# Fitting a nanobody to a PemK/MazF family toxin

How can a binder cover hydrophobic side chains while satisfying the charged groups beside them? That was the problem posed by this site on a Leuconostoc PemK/MazF family toxin, part of a type II toxin-antitoxin system. Nonpolar residues on its helical and strand surfaces lay among acidic and basic ones, which are costly to take out of water without a partner.

Target sequence: MRDEQVPEMKIYTVDIPYEDIPGSKYRPALVIGMRNGYINVLKITKEHDEKSKAIQDIYYKIEEWQEAGLKVQSYVDCHRTYNVSQDYILRNQPKGELTSKDKTKLFAFVHKLLKAGKIK

Starting nanobody (VHH): QVQLQESGGGLVQAGGSLRLSCAGSGRLSSFYAIAWFRQAPGKEREFVSSISWSGGSTVYRDSVKGRFTIARDNAANAVYLQMNSLKPEDTAVYYCAALSFPPYESYWGQGTQVTVSS

The two are predicted to dock like this:
């Protein structure tokens, strides 16, 4: 897949490993780019209130989640990326895409976190 | 890593145009996005526009949409911001930033002054 073919800011349903226990779960994920031959994604989650304060502080609250193709209030988890194969993305269709408003606010949110030292 | 250099700022009358350039010392395609931010005196730095280095996605702050156009030139390893229909409210120092999601690094230029007189 060439760089201009990467479906940036589109949302796919992707198998994401759990952080604390064995196993994984299919969930929405936001494509942010490609690095080292893998599509890089940020996890999208509805599980905001159950997380530590430090983790909650790095969740971006999606304002136009319905227009983006999500079923409930959802958050972009900005603390880490996950790798997805190019073949998986090529074989599947996106479930949606962030709106221009949320793209703008997500970039500003990540910048604010970097400035504050809350992500690295 | 990358060093960024902005150019193209200056003084212009309202309704005028300027083209800002952002050149990098290393490949800008190594970053997920190249963005323009601006900071007016006494205000916080604010997002203006971004382009994915793949070229598939552009984002604009609502107040500049339709007036500003962001574009990239891979051969020149540069990103441009064409600013049309400039307003006094656009007066600021404009910064180019190369943005990486994890390891969440950003690299900033020194900025270029844009002043729009009425």
């Amino acid at each position: 897949m060439r760089d201009e073919q990467v479906p940036e800011m589109k949302i796919y349903t992707v198998d994401i490993p759990y952080e604390d226990i064995p196993g994984s779960k299919y969930r929405p994920a936001l494509v942010i780019g490609m690095r080292n031959g893998y599509i890089n994604v940020l996890k999208i989650t509805k599980e905001h209130d159950e997380k530590s304060k430090a983790i909650q502080d790095i969740y971006y609250k999606i304002e136009e989640w319905q227009e983006a193709g999500l079923k409930v209030q959802s958050y972009v988890d900005c603390h880490r990326t996950y790798n997805v194969s190019q073949d998986y993305i090529l074989r599947n269709q996106p479930k949606g895409e962030l709106t221009s408003k949320d793209k703008t606010k997500l970039f500003a949110f990540v910048h604010k976190l970097l400035k504050a030292g809350k992500i690295k | 890593q990358v060093q960024l250099q902005e150019s193209g700022g200056g003084l212009v009358q309202a309704g005028g145009s300027l083209r800002l350039s952002c050149a990098g010392s290393g490949r800008l395609s190594s970053f997920y996005a190249i963005a323009w931010f601006r900071q007016a005196p006494g205000k916080e730095r604010e997002f203006v526009s971004s382009i994915s280095w793949s070229g598939g996605s552009t984002v604009y702050r609502d107040s500049v949409k339709g007036r500003f156009t962001i574009a990239r030139d891979n051969a020149a390893n540069a990103v441009y911001l064409q600013m049309n229909s400039l307003k006094p409210e656009d007066t600021a120092v404009y910064y180019c930033a190369a943005l990486s999601f994890p390891p969440y690094e950003s690299y900033w230029g020194q900025g270029t002054q844009v002043t729009v007189s009425s």

All structures and binding outcomes here were predicted in silico, not measured. Residues are numbered sequentially along each chain, not by an antibody scheme. Each round made one substitution in the baseline, meaning the best binder so far.

## CDR3 and CDR2 side chains

In round 1, with Y104F, the modelled complex seemed more loosely bound. Y104 in CDR3 had rested against target C78, V110, L114, I119 and K120, and its hydroxyl had hydrogen-bonded to the backbone of target C78. Phenylalanine lacks only that hydroxyl, so the bond probably mattered, although the variant could not be placed reliably.

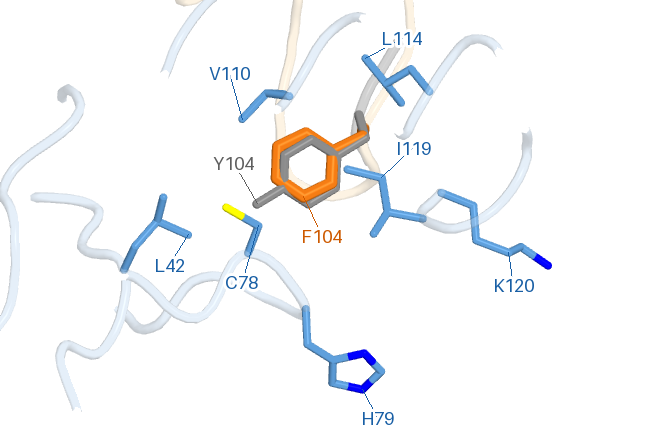
Y104F near target C78, V110, L114 and K120, with the old side chain gray, the new one orange and target residues blue. Here and below, any dashes link polar atoms that lie close in one sampled model; the text counts only contacts that most of the models share.

The S54R substitution in round 2 seemed to hurt predicted binding. This CDR2 serine had touched target D3 and hydrogen-bonded to target E8. Arginine might appear to suit such acidic neighbours, but no dependable arrangement emerged, perhaps because it was too long for the space.

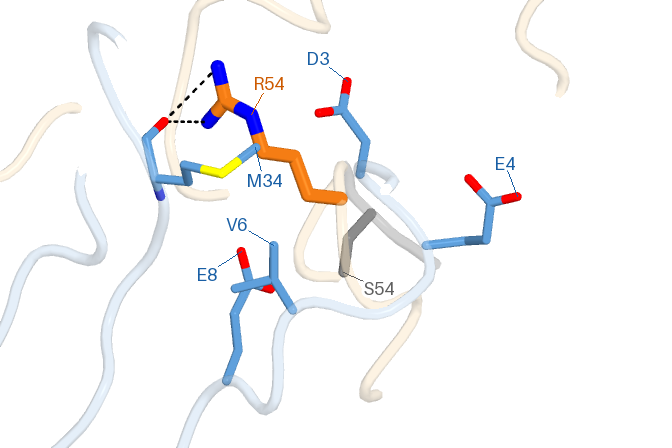
S54R beside target D3, E4 and E8.

For round 3, our calculations indicated that S100G disfavored complex formation. The CDR3 serine had formed a hydrogen bond with target R35. Glycine removes the hydroxyl and makes a loop more flexible, and with the variant's position uncertain, either effect could have been responsible.

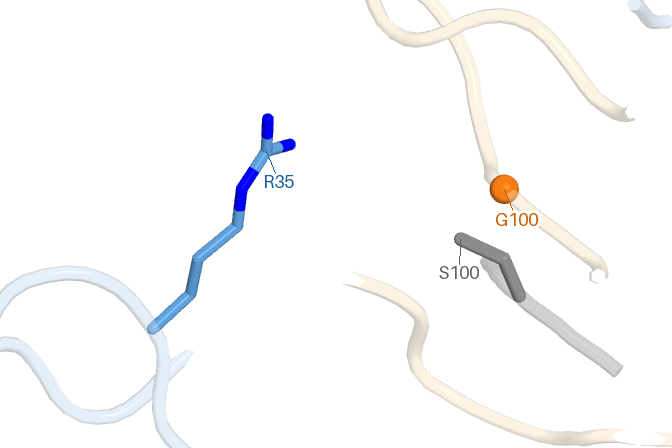
S100G and target R35.

Carrying S57N in round 4, the binder was impaired in predicted binding relative to the baseline. S57 in CDR2 had only grazed target E8 and M9, and the variant gave no trustworthy structure, so the contacts did not explain the loss.

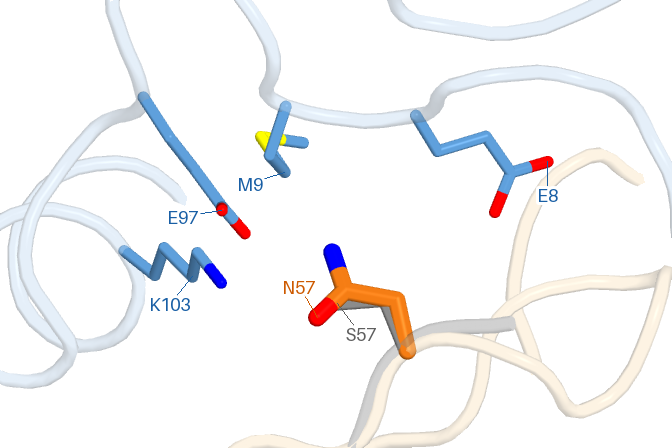
S57N overlaid on the baseline pose, near target E8, M9 and K103.

Given P102S, the round 5 variant was expected to fall short of the baseline. The CDR3 proline had lain against target R80 and T81. The serine's contacts could not be established, but a small polar residue plausibly offered less packing surface.

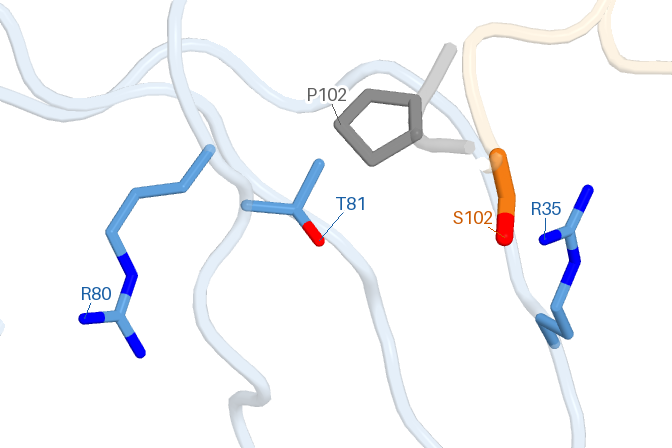
P102S overlaid on the baseline pose, near target R35, R80 and T81.

In round 6, the call for S54T was that predicted binding went down. Threonine retained a hydroxyl like the one that had bonded to target E8, but added a branching methyl group. That branch may have crowded CDR2, though the modelled complex was too uncertain to show it.

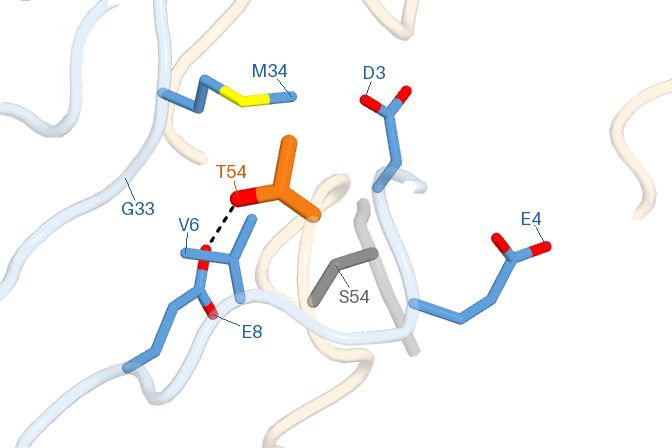
S54T among target D3, V6, E8 and M34.

With S50A in round 7, the computed complex seemed less tightly held. This CDR2 serine had made only glancing contact with target F107, and the variant found no convincing placement, leaving the cause unclear. The starting design was still the baseline.

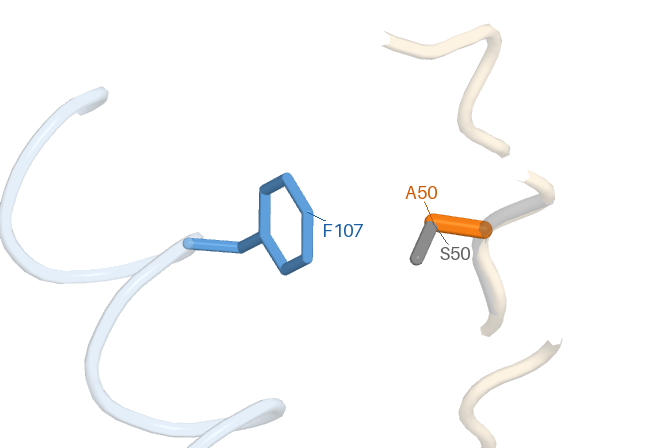
S50A overlaid on the baseline pose, beside target F107.

## CDR2 around target E8 and M9

The S52L substitution in round 8 seemed to help predicted binding. Serine had touched and hydrogen-bonded to target E8. Leucine gave up that bond but stayed against E8 and reached target M9 and F107, whose nonpolar side chains probably suited it better.

The neighbouring contacts shifted too. Binder S54 left target D3, met target G33, and now bonded to target E8 through its backbone, while its hydroxyl turned to the backbone of target M34. S52L was carried forward.

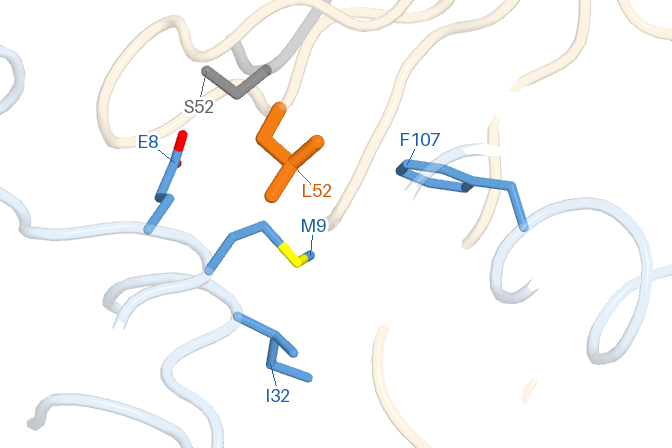
S52L with target E8, M9, I32 and F107.

In round 9, calculations indicated that G55D strongly disfavored complex formation. The backbone of binder G55 had hydrogen-bonded to target E8. Aspartate brought a negative charge toward that glutamate, so repulsion was one possible cause, but no reliable bound structure was available to check.

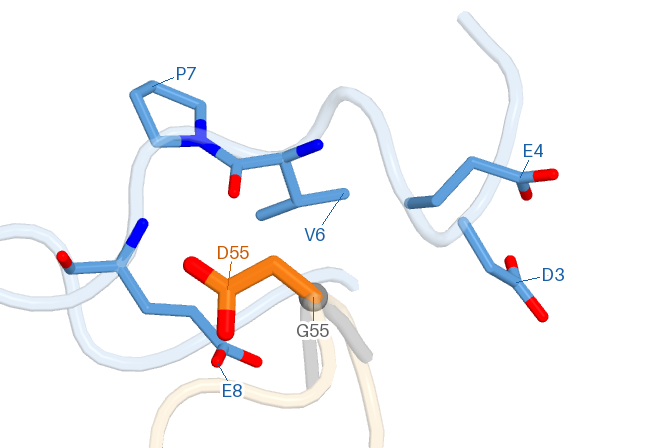
G55D overlaid on the baseline pose, near target D3, E4 and E8.

Carrying G55R in round 10, the binder was greatly impaired in predicted binding and again could not be positioned with confidence. Since opposite charges both failed, repulsion alone was a poor explanation. More likely, the loop needed glycine's small size or backbone freedom to make its bond to target E8.

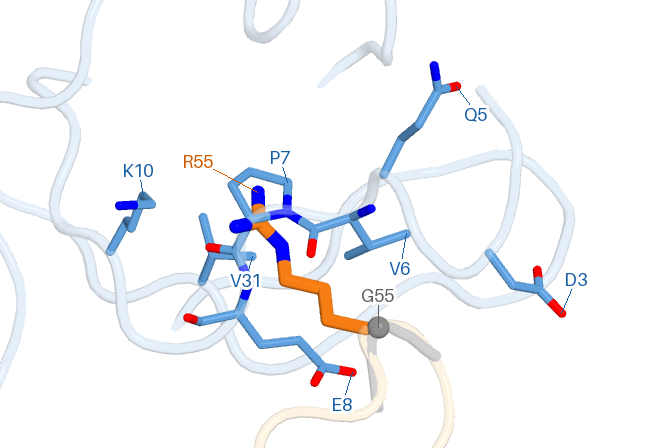
G55R overlaid on the baseline pose, near target D3, V6, P7 and E8.

Given S57R, the round 11 variant was expected to fall far short of the baseline. In the S52L design, binder S57 lay against target E8 and bonded to it through both backbone and side chain. Arginine's placement was unresolved, but it may have disrupted those bonds or brought a positive charge too near target K103.

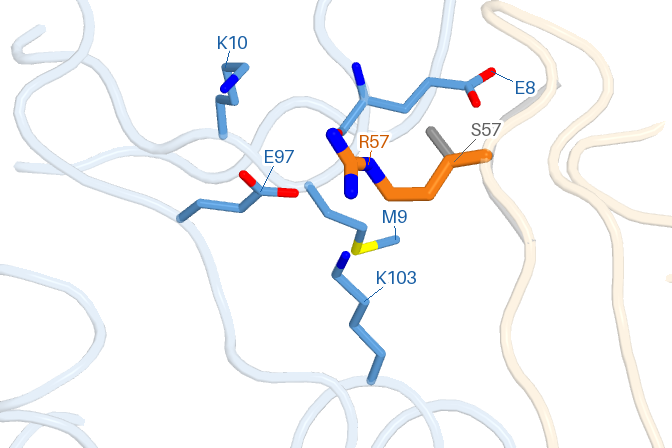
S57R overlaid on the baseline pose, near target E8, K10, E97 and K103.

For S57H in round 12, the call was that predicted binding went up. Histidine lost the side-chain bond to target E8 but kept the backbone bond and the packing, and it added contact with target M9 and a hydrogen bond to target K103. Elsewhere, binder Y32 left target F107 for target R35 and N40, hydrogen-bonding to the latter.

A compact, largely neutral ring can both pack and accept a bond from lysine, which may explain its advantage over arginine. Asparagine lacks such a ring, though it had been tried only before S52L. S57H joined the baseline.

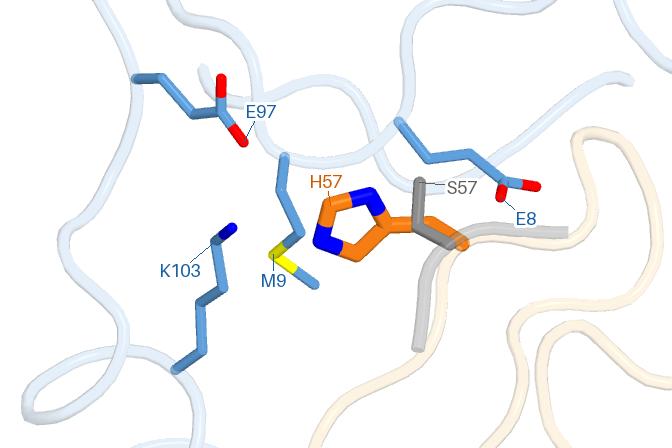
S57H with target E8, M9, E97 and K103.

## CDR3 at the hydrophobic patch and adjoining loop

With F101Y in round 13, the modelled complex seemed far more loosely bound. Binder F101 had nestled among target I32, F107 and V110. Tyrosine kept I32 but traded the other two for the polar target residues R35 and N40, with which binder Y32 lost its contacts. The added hydroxyl was probably unwelcome in a nonpolar pocket and drew the ring away. New packing by binder V59 and L99 did not compensate.

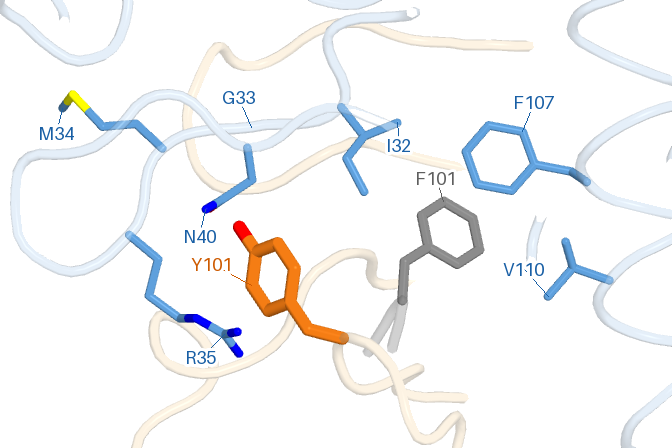
F101Y among target I32, R35, N40, F107 and V110.

The P102V substitution in round 14 seemed to help computed binding. Proline had by then been touching target H79, R80 and T81, whereas valine touched only the first two, so the contacts did not account for the gain. Taken with the earlier serine result, it suggested that this position favored a nonpolar side chain without needing proline's ring. P102V was kept.

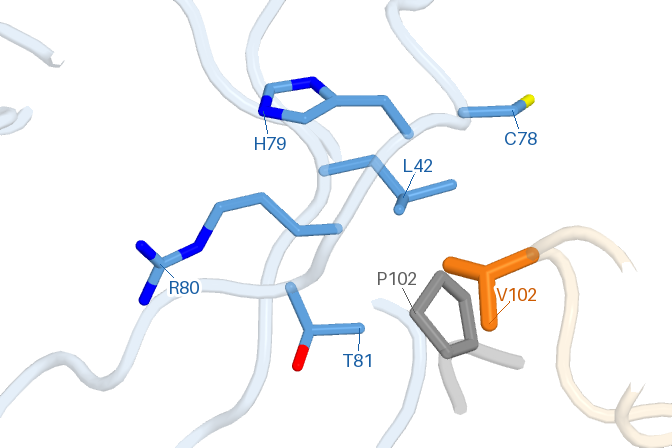
P102V beside target H79, R80 and T81.

## CDR2 and CDR3 at the edges of the site

In round 15, calculations indicated that S54R, retried on the current baseline, strongly disfavored complex formation. Serine had fitted against target V6, G33 and M34, with hydrogen bonds to target E8 and the M34 backbone. Arginine lay against target D3 and E8 and made neither bond, while binder S30 and Y32 lost their hold on target R35. Nearby opposite charges apparently could not replace a close fit.

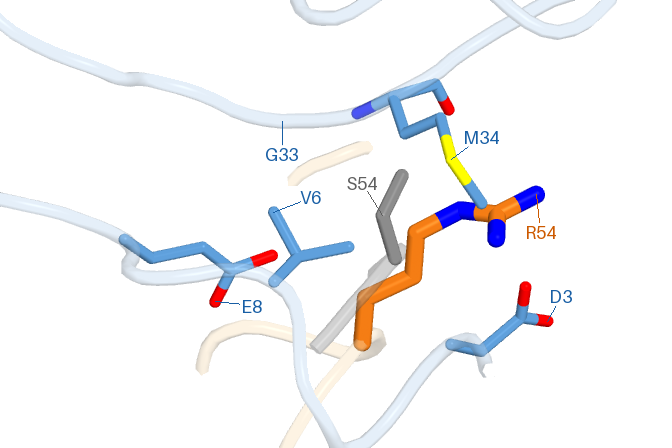
S54R with target D3, V6, E8, G33 and M34.

Carrying S106E in round 16, the binder was severely impaired in predicted binding. The CDR3 glutamate kept serine's contact with target L114 and even added a hydrogen bond to target H111. Other contacts appeared in CDR2, although binder L52 lost target I32. These changes did not readily explain so large a drop, but the cost of partly burying a charge beside leucine may have contributed.

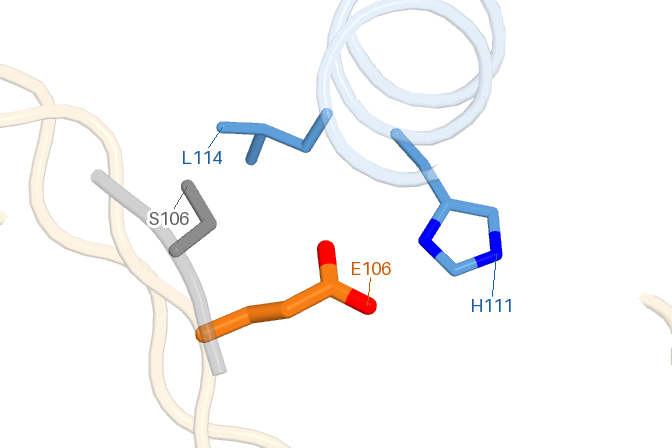
S106E beside target H111 and L114.

Given S54Y, the round 17 variant was expected to bind far less well than the baseline. Tyrosine touched target D3, V6 and M34 and preserved the backbone bond to target E8. However, it lost target G33 and the bond to the M34 backbone, and gains by binder Y60 and Y104 did not make up the difference. A hydroxyl at the far end of a ring presumably could not stand in for serine's.

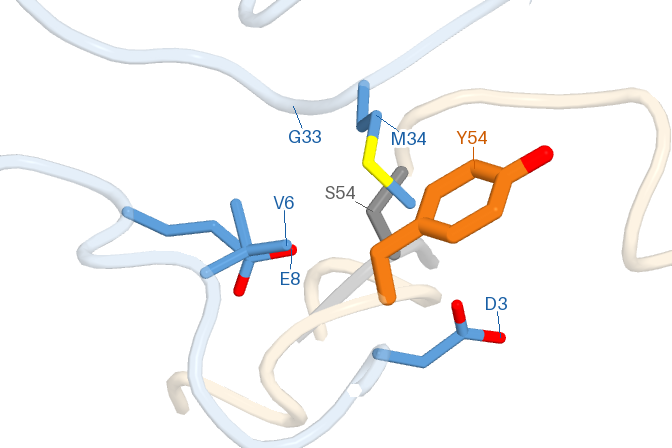
S54Y with target D3, V6, E8, G33 and M34.

## The whole interface

The best design combined S52L, S57H and P102V, and it was predicted to bind far better than the starting nanobody.

Final sequence: QVQLQESGGGLVQAGGSLRLSCAGSGRLSSFYAIAWFRQAPGKEREFVSSILWSGGHTVYRDSVKGRFTIARDNAANAVYLQMNSLKPEDTAVYYCAALSFVPYESYWGQGTQVTVSS

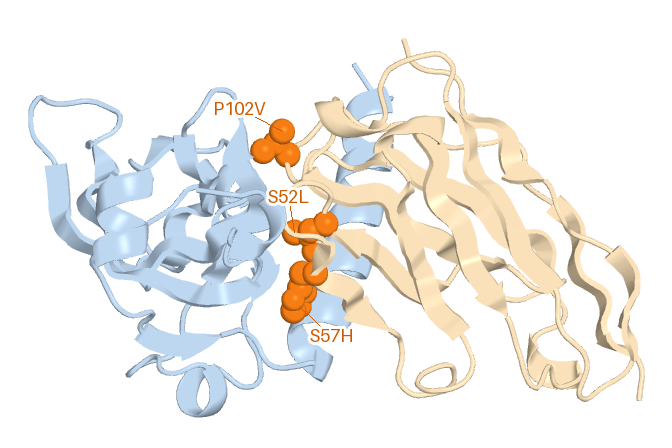
The final complex, with the target pale blue, the binder pale orange and the side chains of binder L52, H57 and V102 as orange spheres.

The predictions favored a nonpolar centre over target I32, F107 and V110, with phenylalanine at binder position 101 and leucine at 52. Valine at 102 covered the adjoining target loop, while framework residues F37, F47 and W108, which were never varied, lay along the target's helical surface.

Around target E8, the predictions favored a CDR2 loop that bonded through its backbone at positions 54 to 57. That loop did best with a small, unbranched serine at 54, glycine at 55, and histidine at 57 reaching target K103. They also favored keeping binder S50, S100 and Y104, though these were tested only in the starting design and the last two made no contacts in the final model.

The substitutions to avoid, according to the predictions, were bulkier residues at 54 or 55, an added hydroxyl at 101 and serine at 102. Every charged side chain introduced, at 54, 55, 57 or 106, lowered predicted binding, even where the target offered an opposite charge.